Nanobody mutations against a halobacterial gamma-glutamylcyclotransferase

The target is a putative gamma-glutamylcyclotransferase from Halobacteria, or possibly one domain of it. Its site is largely helical, with adjoining loops and strands, and mixes acidic, aromatic and small nonpolar side chains.

Target sequence: MTVEHTCFVYGTLTDPARVEAVVGSADAAHLGPAILDGLHRVEGEYPTLAPGGSVEGSLLAVDDPGLDALDEYEGVDRGLYVRVAVSCSHPEVDADCVWTYVGEPTRLDAAAEWPGDRSFESRVQDGVADCTVVGPRS

Starting nanobody: QVQLAESGGGLVQPGGSLRLSCSASGGPFPNAIMGWYRQAPGKQRELVASISNIGTVNTNYADSVKGRFTISRDNVEKRVYLEMNNLKPEDTAVYYCNADFLHVDYWGQGTQVTVSS

A model of the two together, with the target as the first chain:
């Protein structure tokens, strides 16, 4: 039995060929376009997200090994991106939440700020509490 | 910061073989998805092969090259290789090394492969 995870992606992983290169199988599925309301994309040496606005992306379903591969691609263990849960009300997703990746701004040379004094991951978790992944507009 | 340099192109007869090499400097080679793309005159650049070390080592090939081409990587020397066997005239193109790291693509300058009798 395979545990399924849904991820909101906003970079090169919106391309199915890049997803296949990362997870190595056809088990990953694209669930379609999505919008993350409450965060916007910030460019640096590498892209990340910051509070406010919205960002277009897509939804990706993977199993447990696939999620591990995505974490490795995003450099989670090296402190480059954190994986956080965001509320979801997308027609293609049954789960209440989906994963997304938010990059640590100083590590990515990006001008993004997340309020608070705690760890970067904790500050992001607090900052996304009111954000929602939804279906594409109109 | 990331620099990719290809070598190993040239002129070869149909049925022949070539080995392309790509050296990488600067940046996070072991964690990048590496690939070879090619572009023939008047055509769009297309994926030939890709390889990653993310999770299990995963390789992908264009249908037109399956069974003839093999991609491999050497993370210690920061090199990527494309072994091309049983070459055909339709394989004639400029071949580009590609690295994808953290949602950014890096490209080499390209090396010409010409398959002609």

Numbering is sequential along each chain, not by an antibody scheme. Every structure and effect on binding here is computed, not measured. Each round mutates the reference, meaning the best binder so far.

Round 1 puts arginine in place of Gly55, a CDR2 residue whose backbone hydrogen-bonds to the target's Glu72. The binder is predicted to be tighter, and becomes the reference. Arg55 keeps that bond and lies against the target's Asp68 and Ala69, where its length and positive charge probably suit the acidic helix.

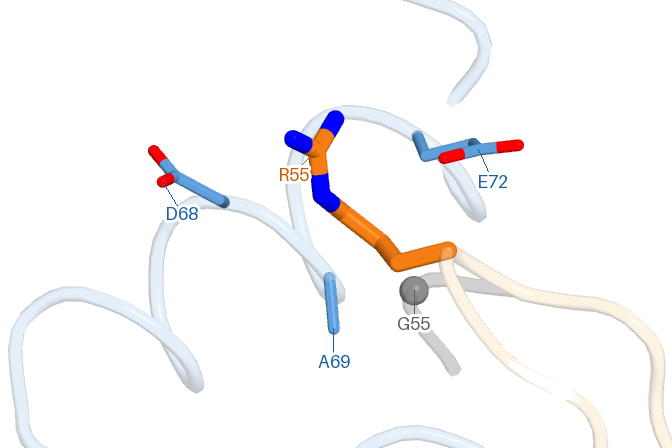
Arginine (orange) in place of Gly55 (gray), with target residues Asp68, Ala69 and Glu72 (blue). In every panel, a dashed line is a polar contact in that particular model; the discussion ignores those that don't recur across predictions.

Round 2 combines arginine in place of Asn58, which grazes target residues Ala21 to Gly24, with asparagine in place of CDR3's His103, which contacts the target's Gly11 to Leu13, Pro47, Tyr73, Glu74 and Tyr81. Predicted binding goes up, and both mutations carry forward. Arg58 rests on Val23 and Gly24, while Asn103 hydrogen-bonds to Tyr73, Glu74 and Tyr81. Either could account for the gain.

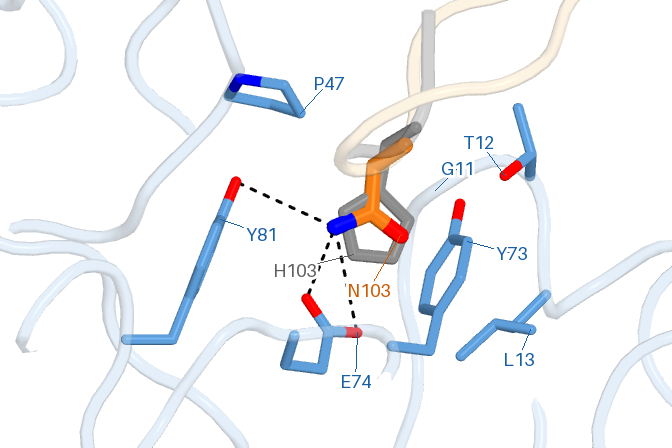
Asparagine in place of His103, with target residues including Thr12, Tyr73, Glu74 and Tyr81.

Round 3 tries phenylalanine in place of CDR3's Leu102, which nestles against the target's Tyr46, Glu74, Leu80 and Tyr81. The mutation seems highly unfavorable to modelled binding. The ring reaches Tyr73 and Arg78 but leaves Tyr81, suggesting a poorer fit than branched leucine.

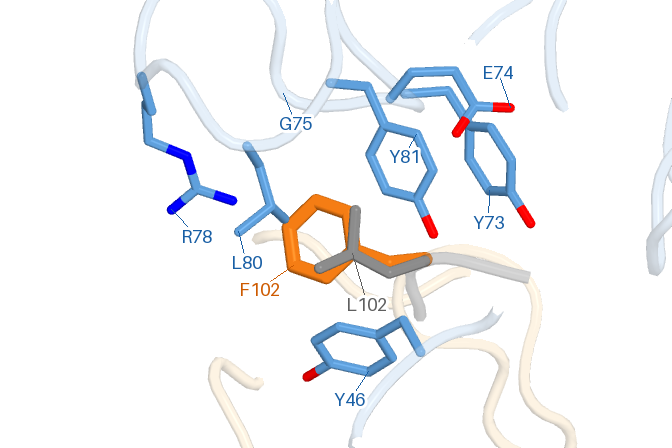
Phenylalanine in place of Leu102, with target residues including Tyr46, Arg78 and Tyr81.

Round 4 has aspartate in place of Ser52, which hydrogen-bonds to the target's Ala21 backbone, and threonine in place of Asp105, which pairs with the target's Arg18. Carrying both, the binder forms a much weaker predicted interaction. It cannot be placed reliably, so a lost salt bridge and added charge near an acidic surface are only possible causes.

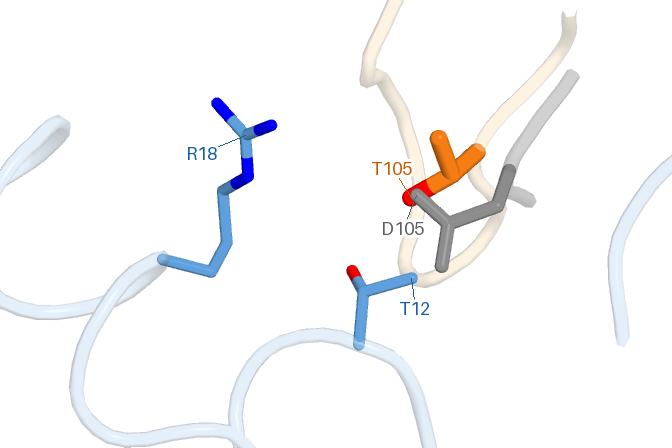
Threonine in place of Asp105, with target residues Thr12 and Arg18.

Round 5 puts alanine in place of Arg55, which now forms a salt bridge with the target's Asp68 and also touches Ala69 and Glu72. According to the prediction, this variant binds far worse. Only the backbone bond to Glu72 survives, implying that the arginine side chain supplies the benefit.

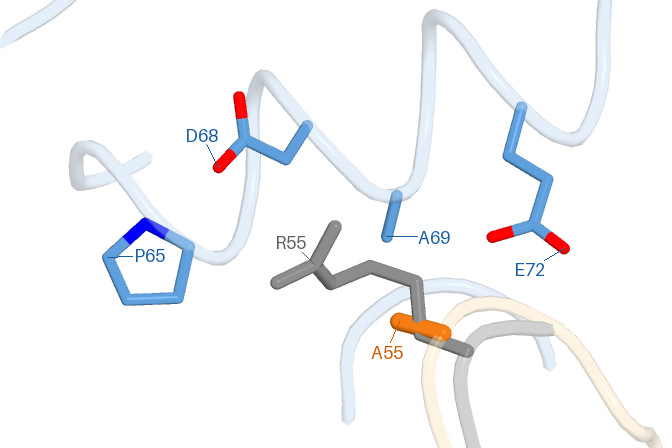
Alanine in place of Arg55, with target residues including Asp68, Ala69 and Glu72.

Round 6 tests asparagine in place of Ser52, the partner of the target's Ala21 backbone. The binder is predicted to be much looser. That hydrogen bond persists, but the binder's Arg55 loses its salt bridge, so the larger residue may displace CDR2.

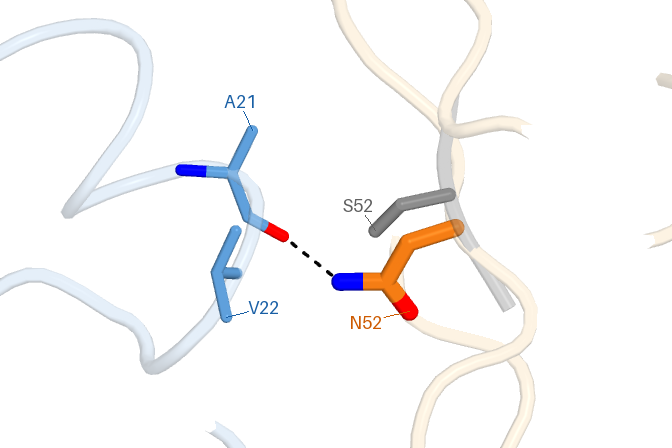
Asparagine in place of Ser52, with target residues Ala21 and Val22.

Round 7 puts leucine in place of CDR3's Asp100, which hydrogen-bonds to the target's Thr12 and Tyr73 and pairs with Arg18. With this mutation, computed binding drops sharply. Leucine touches the same residues but offers neither hydrogen bonds nor charge, probably leaving their polar groups unsatisfied.

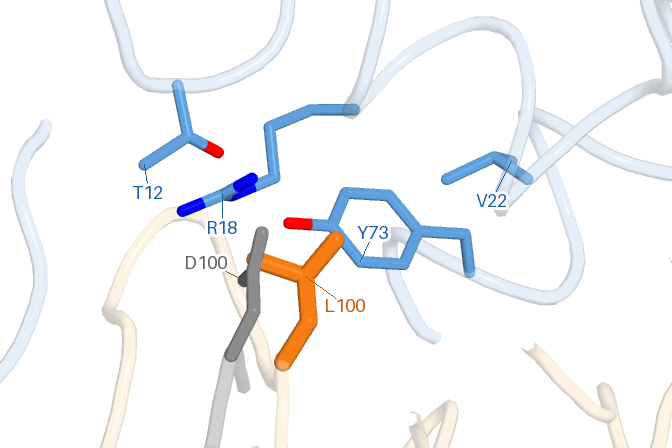
Leucine in place of Asp100, with target residues including Thr12, Arg18 and Tyr73.

Round 8 tries leucine in place of CDR2's Ser50, which only brushes the target's Ala21. The mutation appears favorable to predicted binding and joins the reference. Leu50 covers the target's Ala17, Arg18 and Ala21, plausibly filling a gap along that helix, and the binder's Asn60 gains a hydrogen bond to the target's Glu20.

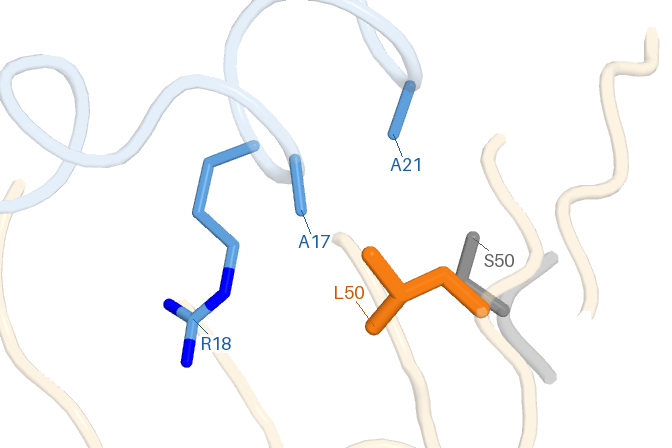
Leucine in place of Ser50, with target residues Ala17, Arg18 and Ala21.

Round 9 pairs glutamate in place of Leu102, seated against the target's Tyr46, Glu74, Leu80 and Tyr81, with tryptophan in place of Tyr106, which skims the target's Tyr46. The modelled interaction is weaker than the reference's. Glu102 gains a salt bridge to the target's Arg78 but leaves Glu74 and Tyr81, and Trp106 makes no lasting contact. Lost packing may outweigh the charge pair, though neither mutation is isolated.

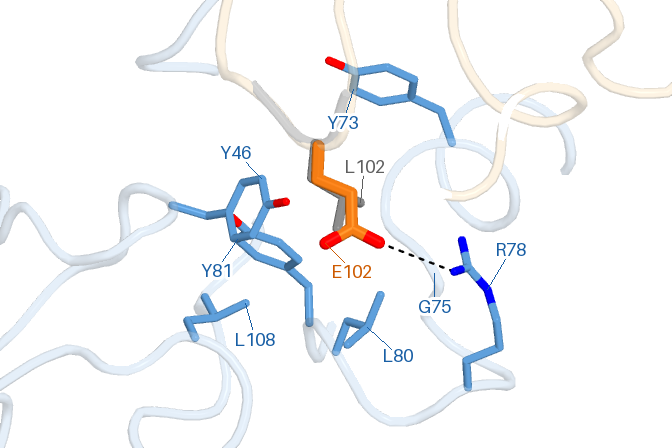
Glutamate in place of Leu102, with target residues including Tyr46, Arg78 and Tyr81.

Round 10 restores serine in place of Leu50, which covers the target's Ala17, Arg18 and Ala21, and glycine in place of Arg55, which contacts its Asp68 and Ala69. The variant is predicted to bind far worse. No dependable pose emerges, consistent with removing two side chains that each helped earlier.

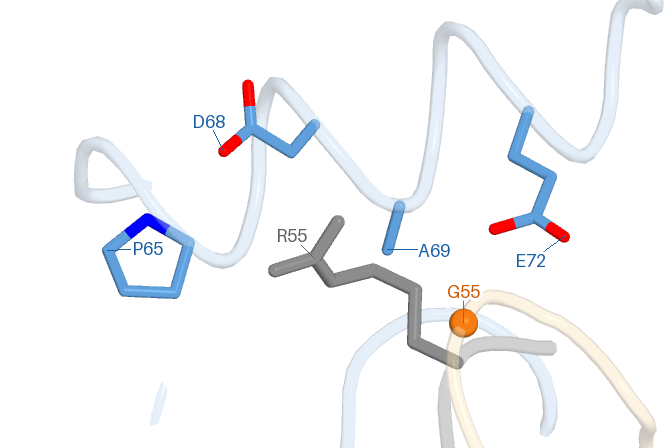
Glycine in place of Arg55, with target residues including Asp68 and Ala69.

Round 11 revisits phenylalanine in place of Leu102, beside the target's Tyr46, Glu74, Leu80 and Tyr81, now with Leu50 in the binder. The prediction is a looser binder. The ring again trades Tyr81 for Tyr73, and a new hydrogen bond from the binder's Asn31 to the target's Arg78 apparently fails to compensate.

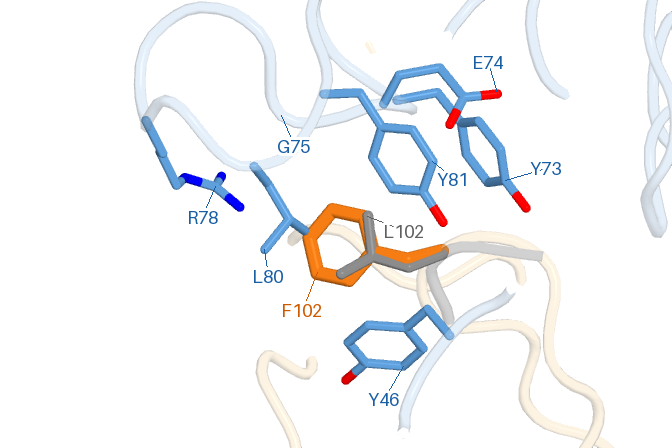
Phenylalanine in place of Leu102, with target residues including Tyr73, Arg78 and Tyr81.

Round 12 combines tryptophan in place of Asn98, which grazes the target's Arg18, with glutamate in place of Asp100, which bonds to its Thr12, Arg18 and Tyr73. Expected binding falls steeply. Trp98 leans on Arg18, while Glu100 keeps the hydrogen bonds but loses the salt bridge. Either the ring's bulk or the longer acid could be disrupting that pairing.

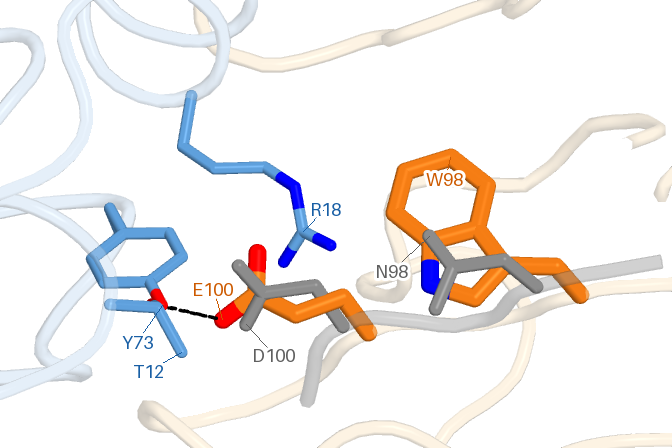
Tryptophan in place of Asn98 and glutamate in place of Asp100, with target residues Thr12, Arg18 and Tyr73.

Round 13 puts tyrosine in place of CDR2's Ile54, which touches the target's Val22, Ala69 and Glu72. The mutation seems inconsequential for predicted binding, and the reference stays. Tyr54 keeps those neighbors and adds the target's Tyr73, suggesting room for a ring but little reward.

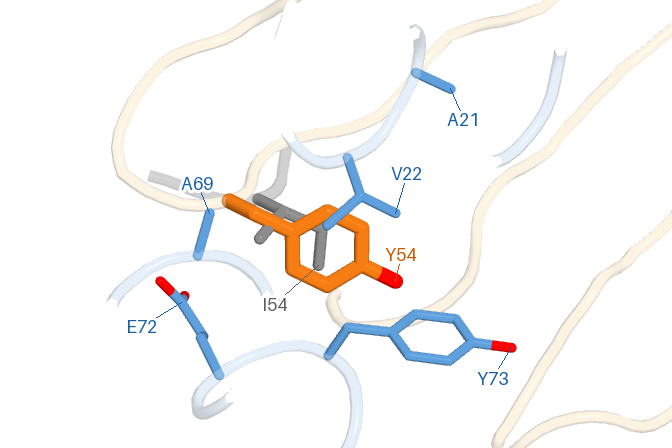
Tyrosine in place of Ile54, with target residues including Val22, Ala69, Glu72 and Tyr73.

Round 14 has leucine in place of Phe101, which rests on the target's Tyr46, and phenylalanine in place of Leu102, which touches its Tyr46, Glu74, Leu80 and Tyr81. The computed interaction roughly matches the reference's, and neither mutation is kept. Leu101 stays on Tyr46, and Phe102 again trades Tyr81 for Tyr73. A smaller neighbor may accommodate the ring, but the contacts do not explain why it is tolerated here.

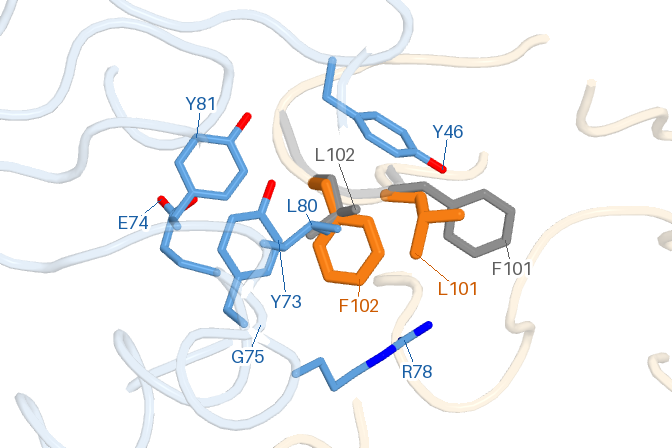
Leucine in place of Phe101 and phenylalanine in place of Leu102, with target residues including Tyr46, Tyr73 and Tyr81.

Round 15 pairs valine in place of CDR1's Ile33, which sits against the target's Val22 and Tyr73, with histidine in place of Asn103, which contacts its Gly11, Pro47, Tyr73 and Glu74. According to the prediction, the variant binds worse. His103 keeps those contacts and adds the target's Tyr81, whereas Val33 hardly reaches its neighbors. Lost packing at binder position 33 is plausible, but histidine may contribute too.

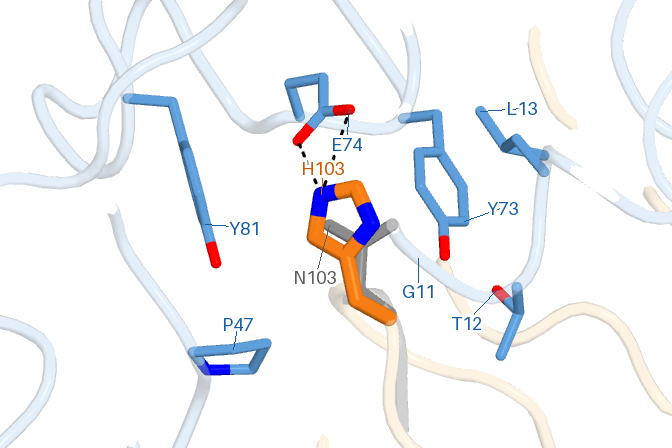
Histidine in place of Asn103, with target residues including Pro47, Tyr73, Glu74 and Tyr81.

Round 16 tries serine alone in place of Ile33, the contact for the target's Val22 and Tyr73. The binder is predicted to be far looser. Serine only brushes Val22 and misses Tyr73, suggesting that this patch needs isoleucine's nonpolar bulk.

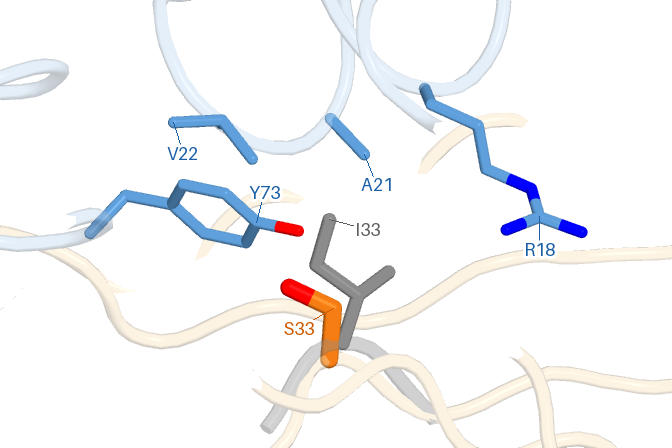
Serine in place of Ile33, with target residues including Val22 and Tyr73.

The best design overall comes from round 8 and carries Leu50, Arg55, Arg58 and Asn103. Its interface is confidently modelled, and its predicted binding is far better than the starting nanobody's.

Final sequence: QVQLAESGGGLVQPGGSLRLSCSASGGPFPNAIMGWYRQAPGKQRELVALISNIRTVRTNYADSVKGRFTISRDNVEKRVYLEMNNLKPEDTAVYYCNADFLNVDYWGQGTQVTVSS

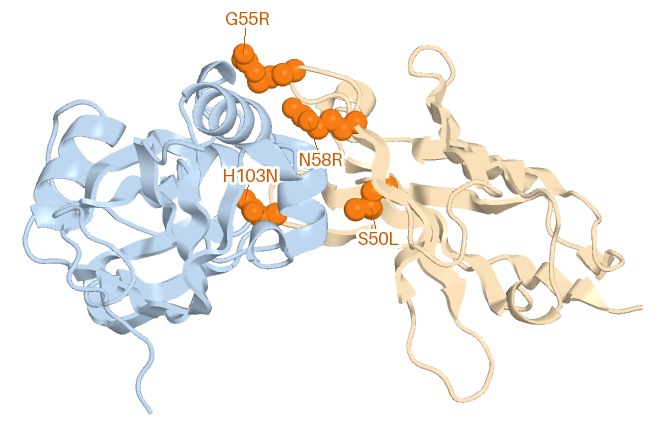
The final complex, with the target pale blue, the binder pale orange and side chains that differ from the start as orange spheres.

The predictions favor a binder with aspartate at 100, facing the target's Thr12, Arg18 and Tyr73, and arginine at 55, facing its Asp68. They favor branched nonpolar side chains at three binder positions: isoleucine at 33 against the target's Val22 and Tyr73, leucine at 50 over its Ala17 and Ala21, and leucine at 102 between its Tyr46 and Tyr81. Binder position 52 does best with a small serine, and 54 accepts isoleucine or tyrosine. The binder's Arg58 and Asn103 are supported as a pair, and its Asp105 is worth keeping for the salt bridge to the target's Arg18, though it is never tested alone.

The predictions argue against shrinking binder residues 33, 50 or 55, enlarging 52, removing the charge at 100, or placing phenylalanine at 102 while Phe101 remains. A new contact is not enough in itself, since several variants gain one and still lose predicted binding.